# Mutating a minibinder against a Pseudomonas phosphopantetheine-binding protein

The target is a phosphopantetheine-binding protein from Pseudomonas.

Target sequence: MSLESDIQELFIAKLGSAITSKTALTDRLTDIVSLTEIIKSIENKFDVVLSDDMVAQAKTVGSLVTMVEIERDSLGRSGPRQMDY

Starting binder: SVEERLEALVEVLERNPERALGAAVAVYRLAEREGISDRERRRISRRLNAFIRRADAEKRAIIRELLELLEELN

A model of the two together, with the target as the first chain:
Amino acid sequence: MSLESDIQELFIAKLGSAITSKTALTDRLTDIVSLTEIIKSIENKFDVVLSDDMVAQAKTVGSLVTMVEIERDSLGRSGPRQMDY
Amino acid sequence: SVEERLEALVEVLERNPERALGAAVAVYRLAEREGISDRERRRISRRLNAFIRRADAEKRAIIRELLELLEELN
């Protein structure tokens, strides 16, 4: 299952409605508490930390997907790849 | 400082319609995590209350929620 689909499912689970990667975070789909909880879920599920600056730059669901991709790539730079087999 | 970081995030909230919710979440997360002095909370609250009159309905709702959440941290 793709990262994008996993994050979209987290939004759907909290909001109860269909969303896309282009859904604006400032639409009537989320409030501060709900988005805070979704971000915590993302951080826990993907074992990343999204900085306050990253969170503040988020405009859409797709923004969050990209930020998680960037953070996971950053964490993956240490030494040889695990489980190359 | 925490105060400078909070004020920078509040500026993002004020100046960027499409980033208002993310910026508000960032303000709340930082204040909850690091703590916020009563003086800084009052400064931010005055700033947001002065700004809210110019904000559209969506941003006003975000600002009202943020003000409530910051008040609850004390």

Nothing here is measured in a lab: every structure and every outcome is a computed prediction.

Trial 1. Can I order L30H+L66K without worrying about losing binding? Result: No, predicted binding drops sharply. The binder's L66, in helix 4, rests against the target's I32, and lysine gives up that contact. Binder position 30, in helix 2, goes from grazing the target's D52 to making no lasting contact. The binder's L21 also loses I32, and its R5 loses a salt bridge to D52. Putting a charge beside hydrophobic I32 is a plausible cause, though either mutation could contribute.

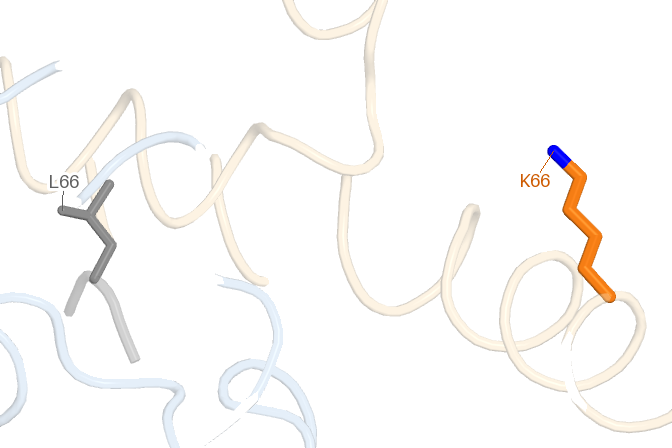
L66K, with the old binder laid onto the new pose, old side chain in gray and new in orange; target residues, blue in these close-ups, are too distant to be drawn here. In every panel, a dashed line is a polar contact in that particular model; the text follows the consensus of the predictions, so the two can differ.

Trial 2. Is binding to the target preserved in the A24N+V25Y variant? Result: No, it is predicted to be greatly reduced from the reference, still the starting binder. In binder helix 2, position 24 touches the target's I32 before and after. The binder's V25 sits against the target's I32, L35, T36 and V55, and tyrosine extends to I39 and D52 as well. Meanwhile, the binder's E18 loses its salt bridge to the target's K59. The ring may be too bulky, or polar asparagine may suit I32 poorly.

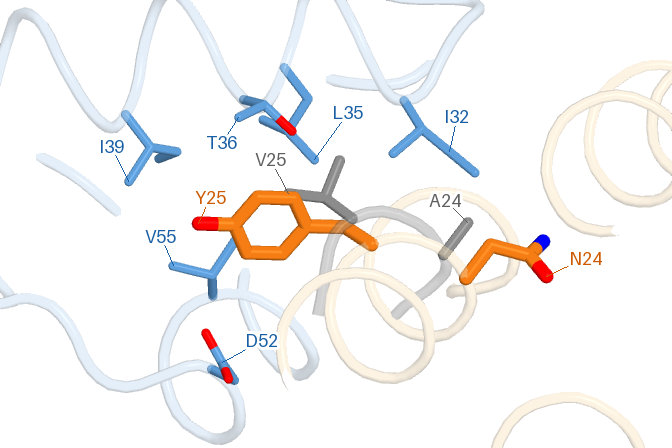
V25Y and A24N with the target's I32, L35, T36, I39, D52 and V55.

Trial 3. What is the verdict on N16S+V27I? Result: Neutral, according to the prediction. The binder's N16 lies in a loop and its V27 in helix 2. Neither position holds a lasting contact with the target before or after, which probably explains the tolerance. The reference stays.

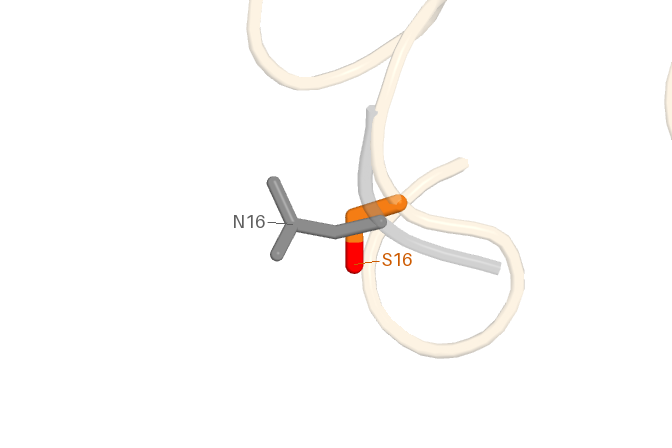
N16S, with no target residue near enough to be drawn.

Trial 4. Is the E18Q variant a stronger binder? Result: No, it is predicted to bind about as well. The binder's E18, in helix 2, lies against the target's K59 and forms a salt bridge with it. Glutamine, similar in shape but uncharged, keeps the packing and loses the bridge, so this charge pair appears dispensable. The mutation is not kept.

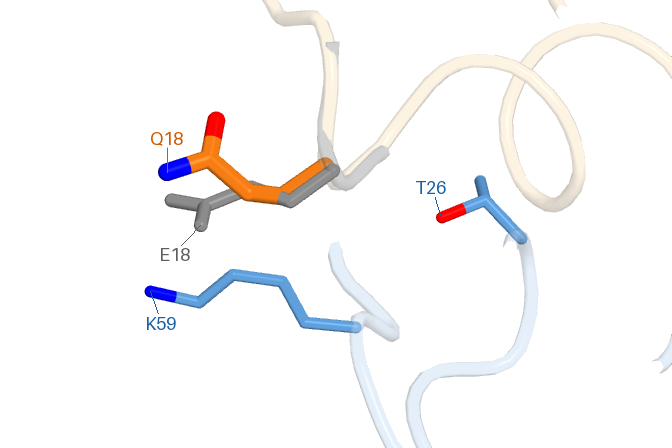
E18Q with the target's T26 and K59.

Trial 5. Hypothetically, would R19K+V25I make this binder worse at binding the target or better? Result: Worse, in the prediction. The binder's R19, in helix 2, lies along the target's Q57 and K59 and hydrogen-bonds to the Q57 backbone. Lysine keeps the packing but bonds to the Q57 side chain instead. Isoleucine at binder position 25 keeps valine's contacts and adds the target's I39. The lost backbone bond or crowding at position 25 could be responsible, and the reference stands.

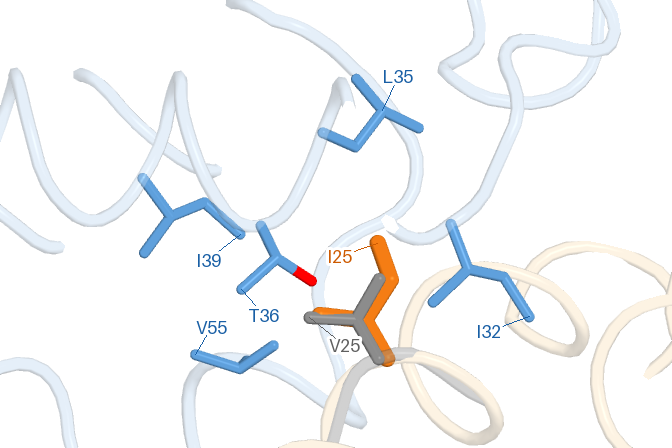
V25I with the target's I32, L35, T36, I39 and V55.

Trial 6. Does V25A+E65K make the binder–target association less stable? Result: Yes, the modelled association becomes less stable. Alanine at binder position 25 keeps the target's L35 but cannot reach I32, T36 or V55. In binder helix 4, E65 lies against the target's D31 and I32 and hydrogen-bonds to the backbone of I32 and V33. Lysine removes the like-charge pairing with D31 but retains only the I32 packing. Both mutations thin the interface, which likely outweighs any electrostatic relief.

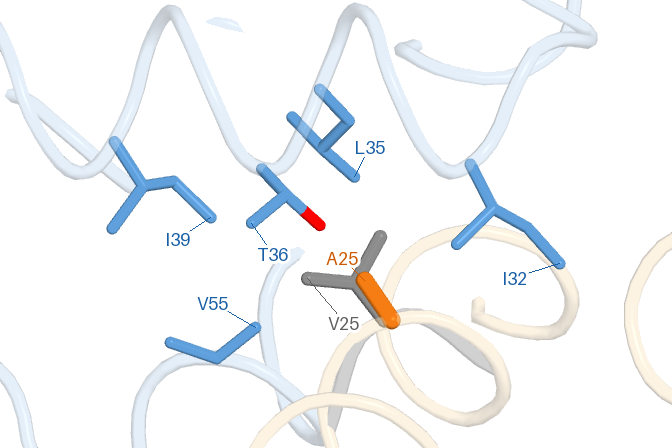
V25A with the target's I32, L35, T36, I39 and V55.

Trial 7. Can I order L21V+A26R without worrying about losing binding? Result: No, expect a large drop in predicted binding. In the reference, the binder's L21 nestles among the target's L25, T26, T30, D31, I32 and L35, while its A26, also in helix 2, meets the target's D52, V55 and A56. The variant cannot be placed reliably on the target, so its contacts are unknown. Valine may be too short for the first site, or arginine too large for the second.

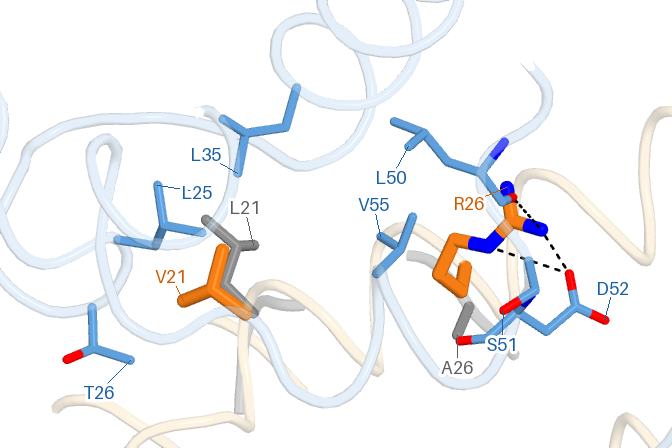
L21V and A26R with the target's L25, T26, L35, L50, S51, D52 and V55.

Trial 8. Is binding to the target preserved in the L66I variant? Result: Yes, predicted binding is essentially preserved. Isoleucine at binder position 66 covers the target's I32 as leucine does, and the binder's R19 picks up a hydrogen bond to the target's Q57 side chain. Alongside trial 1, this suggests that hydrophobic character matters more here than exact shape. The reference keeps L66.

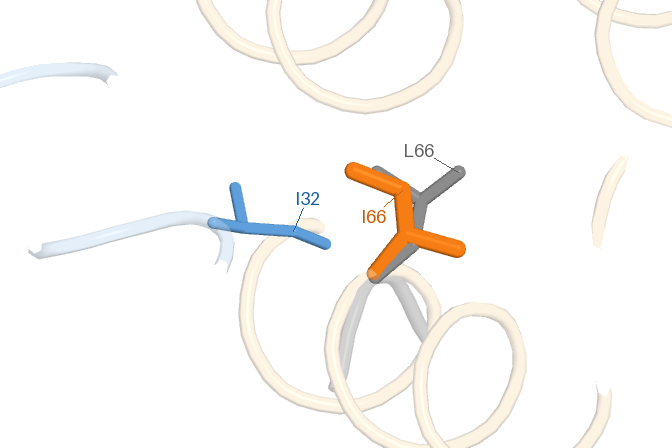
L66I with the target's I32.

Trial 9. What is the verdict on L9Y+V12I? Result: Beneficial for predicted binding. In binder helix 1, L9 touches only the target's D52. Tyrosine spreads across D52, D53 and A56 and hydrogen-bonds to both the side chain and backbone of D53. Binder position 12 merely brushes the target's A56 as valine, and A56 and Q57 as isoleucine. Elsewhere, the binder's E58 loses its hydrogen bond to the target's T26. A ring with a hydroxyl plausibly suits this acidic patch, though it is not tested alone. The pair enters the reference.

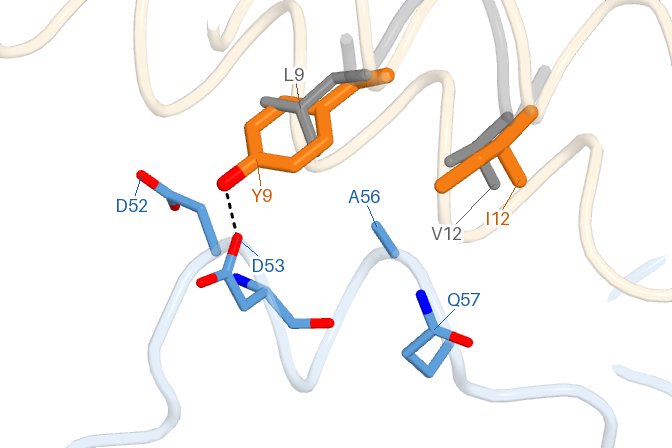
L9Y and V12I with the target's D52, D53, A56 and Q57.

Trial 10. Is the A61V+E65H variant a stronger binder? Result: Yes, it is predicted to be stronger. In binder helix 4, A61 has no lasting target contact, whereas valine reaches the target's T30. Histidine at binder position 65 lies against the target's D31, I32 and V33 and keeps the hydrogen bond to the I32 backbone, though not the one to V33. Unlike the lysine of trial 6, it removes the negative charge beside D31 while staying well packed. Either mutation may help, and both are carried forward.

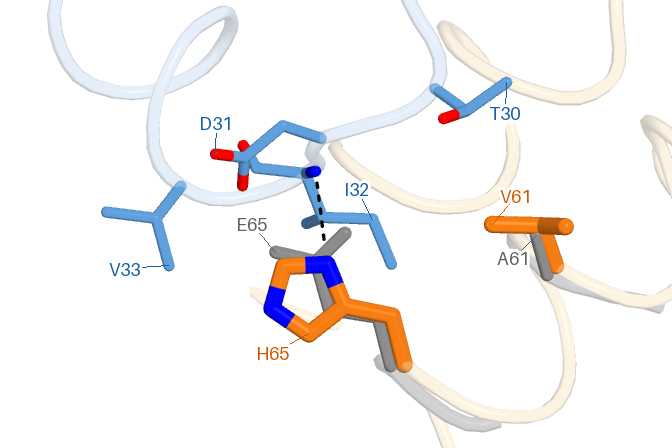
E65H and A61V with the target's T30, D31, I32 and V33.

Trial 11. Hypothetically, would R19F+I62H make this binder worse at binding the target or better? Result: Much worse, by prediction. Phenylalanine at binder position 19 still lies on the target's Q57 and K59 but cannot make arginine's hydrogen bonds to Q57. In binder helix 4, I62 packs against the target's T30 and I32, which the more polar histidine only skims, and the binder's V61 loses T30 too. Lost hydrogen bonds and looser packing are both plausible causes.

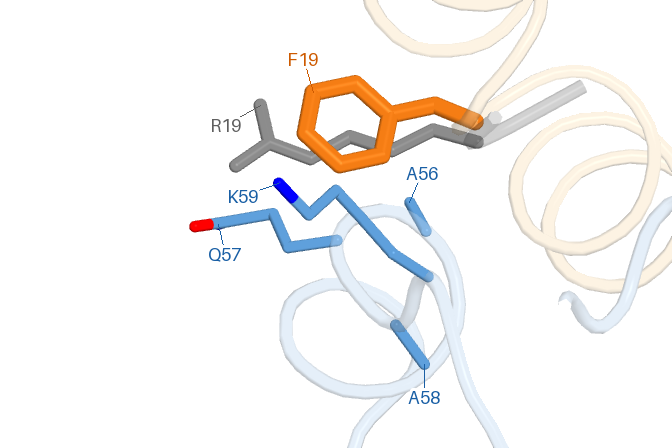
R19F with the target's A56, Q57, A58 and K59.

Trial 12. Does E58V make the binder–target association less stable? Result: No, the modelled association becomes more stable. In the current reference, the binder's E58, in helix 4, rests on the target's T30, while valine only grazes T26 and T30. The contacts do not explain the gain. Removing a negative charge near the target's D27 might help, but that is a guess. V58 joins the reference.

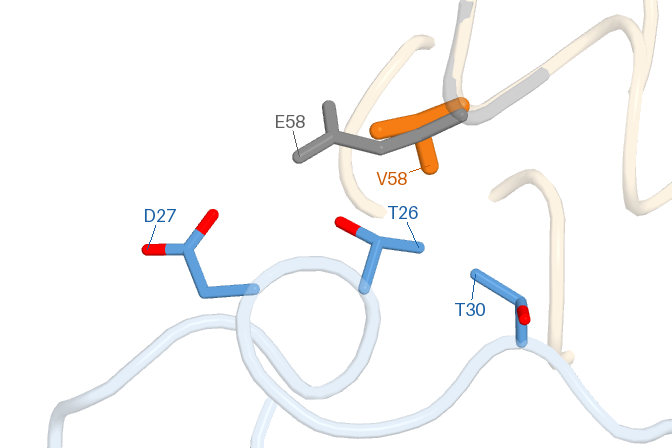
E58V with the target's T26, D27 and T30.

Trial 13. Can I order Y9N+R29M without worrying about losing binding? Result: No, binding is expected to drop. Asparagine at binder position 9 hydrogen-bonds to the target's D52 but gives up tyrosine's packing and its bonds to D53. The binder's R29, in helix 2, forms salt bridges with the target's E43 and D52 and bonds to the L50 backbone. Methionine trades these for packing on the target's T36 and I39, and the binder's R33 also loses its bridge to D52. The new contacts seem a poor exchange for that polar network.

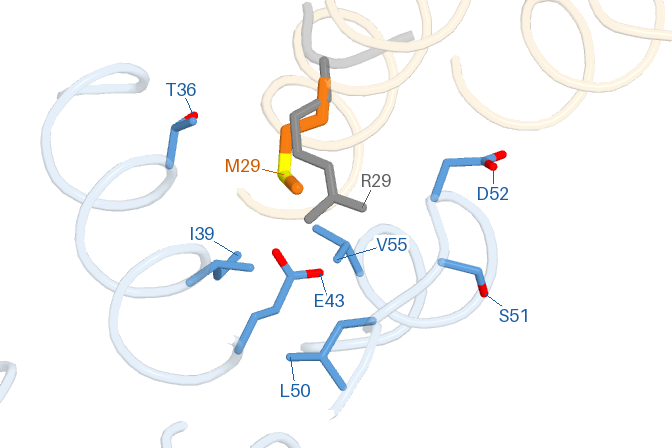
R29M with the target's T36, I39, E43, L50, S51, D52 and V55.

Trial 14. Is binding to the target preserved in the E18K+G22Q variant? Result: No, predicted binding is severely reduced. In the reference, the binder's E18 touches the target's A24 and K59, and its G22, in helix 2, just skirts the target's L35, V55, A56 and A58. No trustworthy bound arrangement emerges for the variant. Glutamine may not fit where glycine lets the helix approach closely. Lysine could also repel K59, even though the uncharged replacement in trial 4 is tolerated.

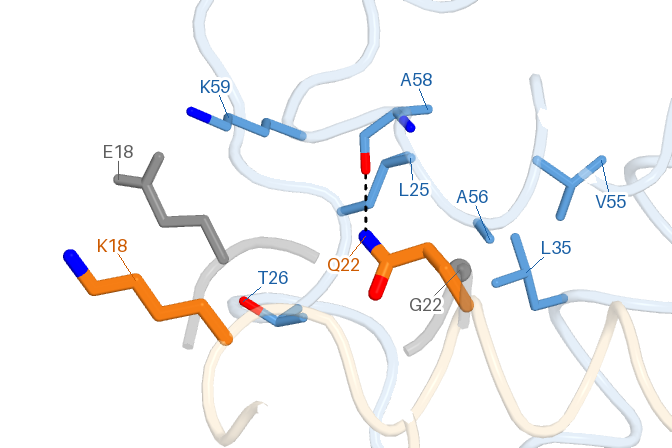
G22Q and E18K with the target's L25, T26, L35, V55, A56, A58 and K59.

Trial 15. What is the verdict on R19L+A26I? Result: Strongly detrimental to predicted binding. Leucine at binder position 19 keeps the packing on the target's Q57 and K59 but loses the hydrogen bonds. Isoleucine at binder position 26 adds the target's V55 to alanine's contacts with D52 and A56. However, the binder's V25, Y28 and R29 lose the target's T36, I32 and E43, respectively. Extra bulk may displace helix 2, and the missing Q57 bonds may add to the cost.

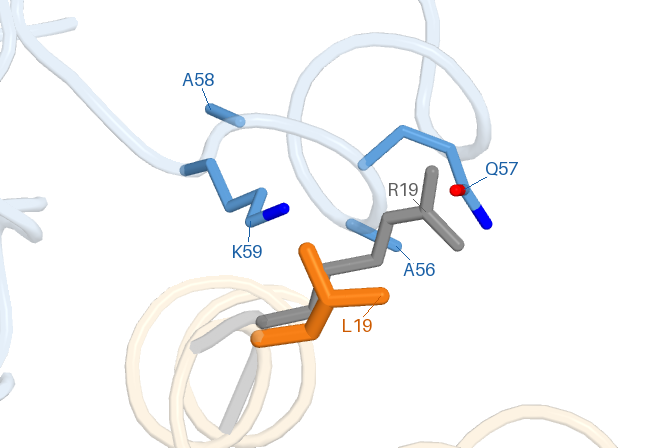
R19L with the target's A56, Q57, A58 and K59.

Trial 16. Is the A23G+I62L variant a stronger binder? Result: No, it is predicted to be far weaker. The binder's A23 lightly touches the target's V55 and A56, and its I62 packs against the target's T30 and I32. The variant's position on the target is too uncertain to read contacts from. Glycine could destabilize binder helix 2, or leucine's different branching could spoil the fit at position 62.

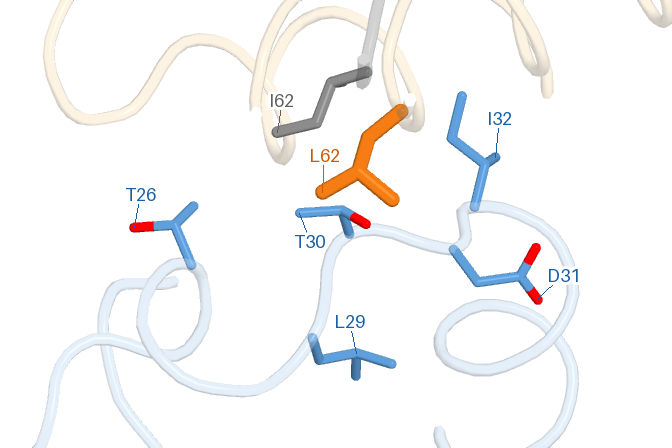
I62L, with the variant laid onto the earlier design's pose, beside the target's T26, L29, T30, D31 and I32.

The best design overall is the reference from trial 12, carrying L9Y+V12I+E58V+A61V+E65H. Its interface is modelled with confidence, and its predicted binding is far better than that of the starting binder.

Final binder: SVEERLEAYVEILERNPERALGAAVAVYRLAEREGISDRERRRISRRLNAFIRRADAVKRVIIRHLLELLEELN

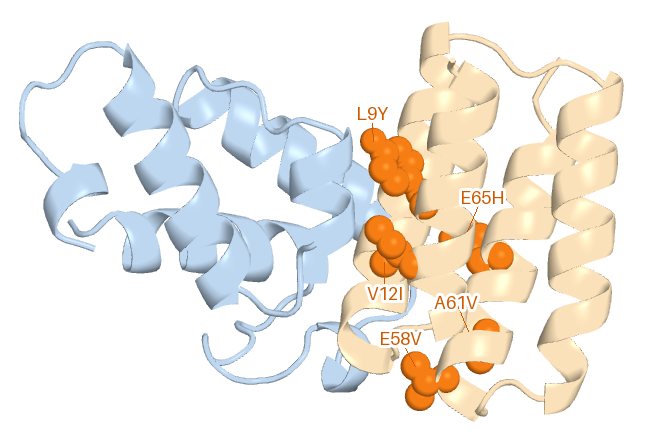
The whole final complex, with the target in pale blue, the binder in pale orange and the side chains that differ from the start as orange spheres.

The predictions favor a binder that surrounds the target's I32 and neighboring L35 with hydrophobic side chains. The binder's L21, A24, V25, Y28, I62, L66 and L69 provide that cover. Leucine and isoleucine both serve at position 66, whereas variants with larger or smaller residues at 25, or a replacement at 21 or 62, all fare worse. Nearby, the predictions favor V61 paired with H65, which hydrogen-bonds to the target's D31 in the final model, and valine over glutamate at binder position 58.

On the target's acidic patch of E43, D52 and D53, they favor positive charges and hydrogen-bond donors: the binder's R5, R29, R33 and Y9. They also favor the binder's R19, since every replacement loses the bond to the target's Q57 backbone. The charge on the binder's E18 appears optional.

The models argue against bulk at binder positions 22 and 26, glycine at 23, and polar or charged replacements for the hydrophobic residues facing the target's I32. Most of these preferences come from paired mutations, so the role of any one residue remains an inference.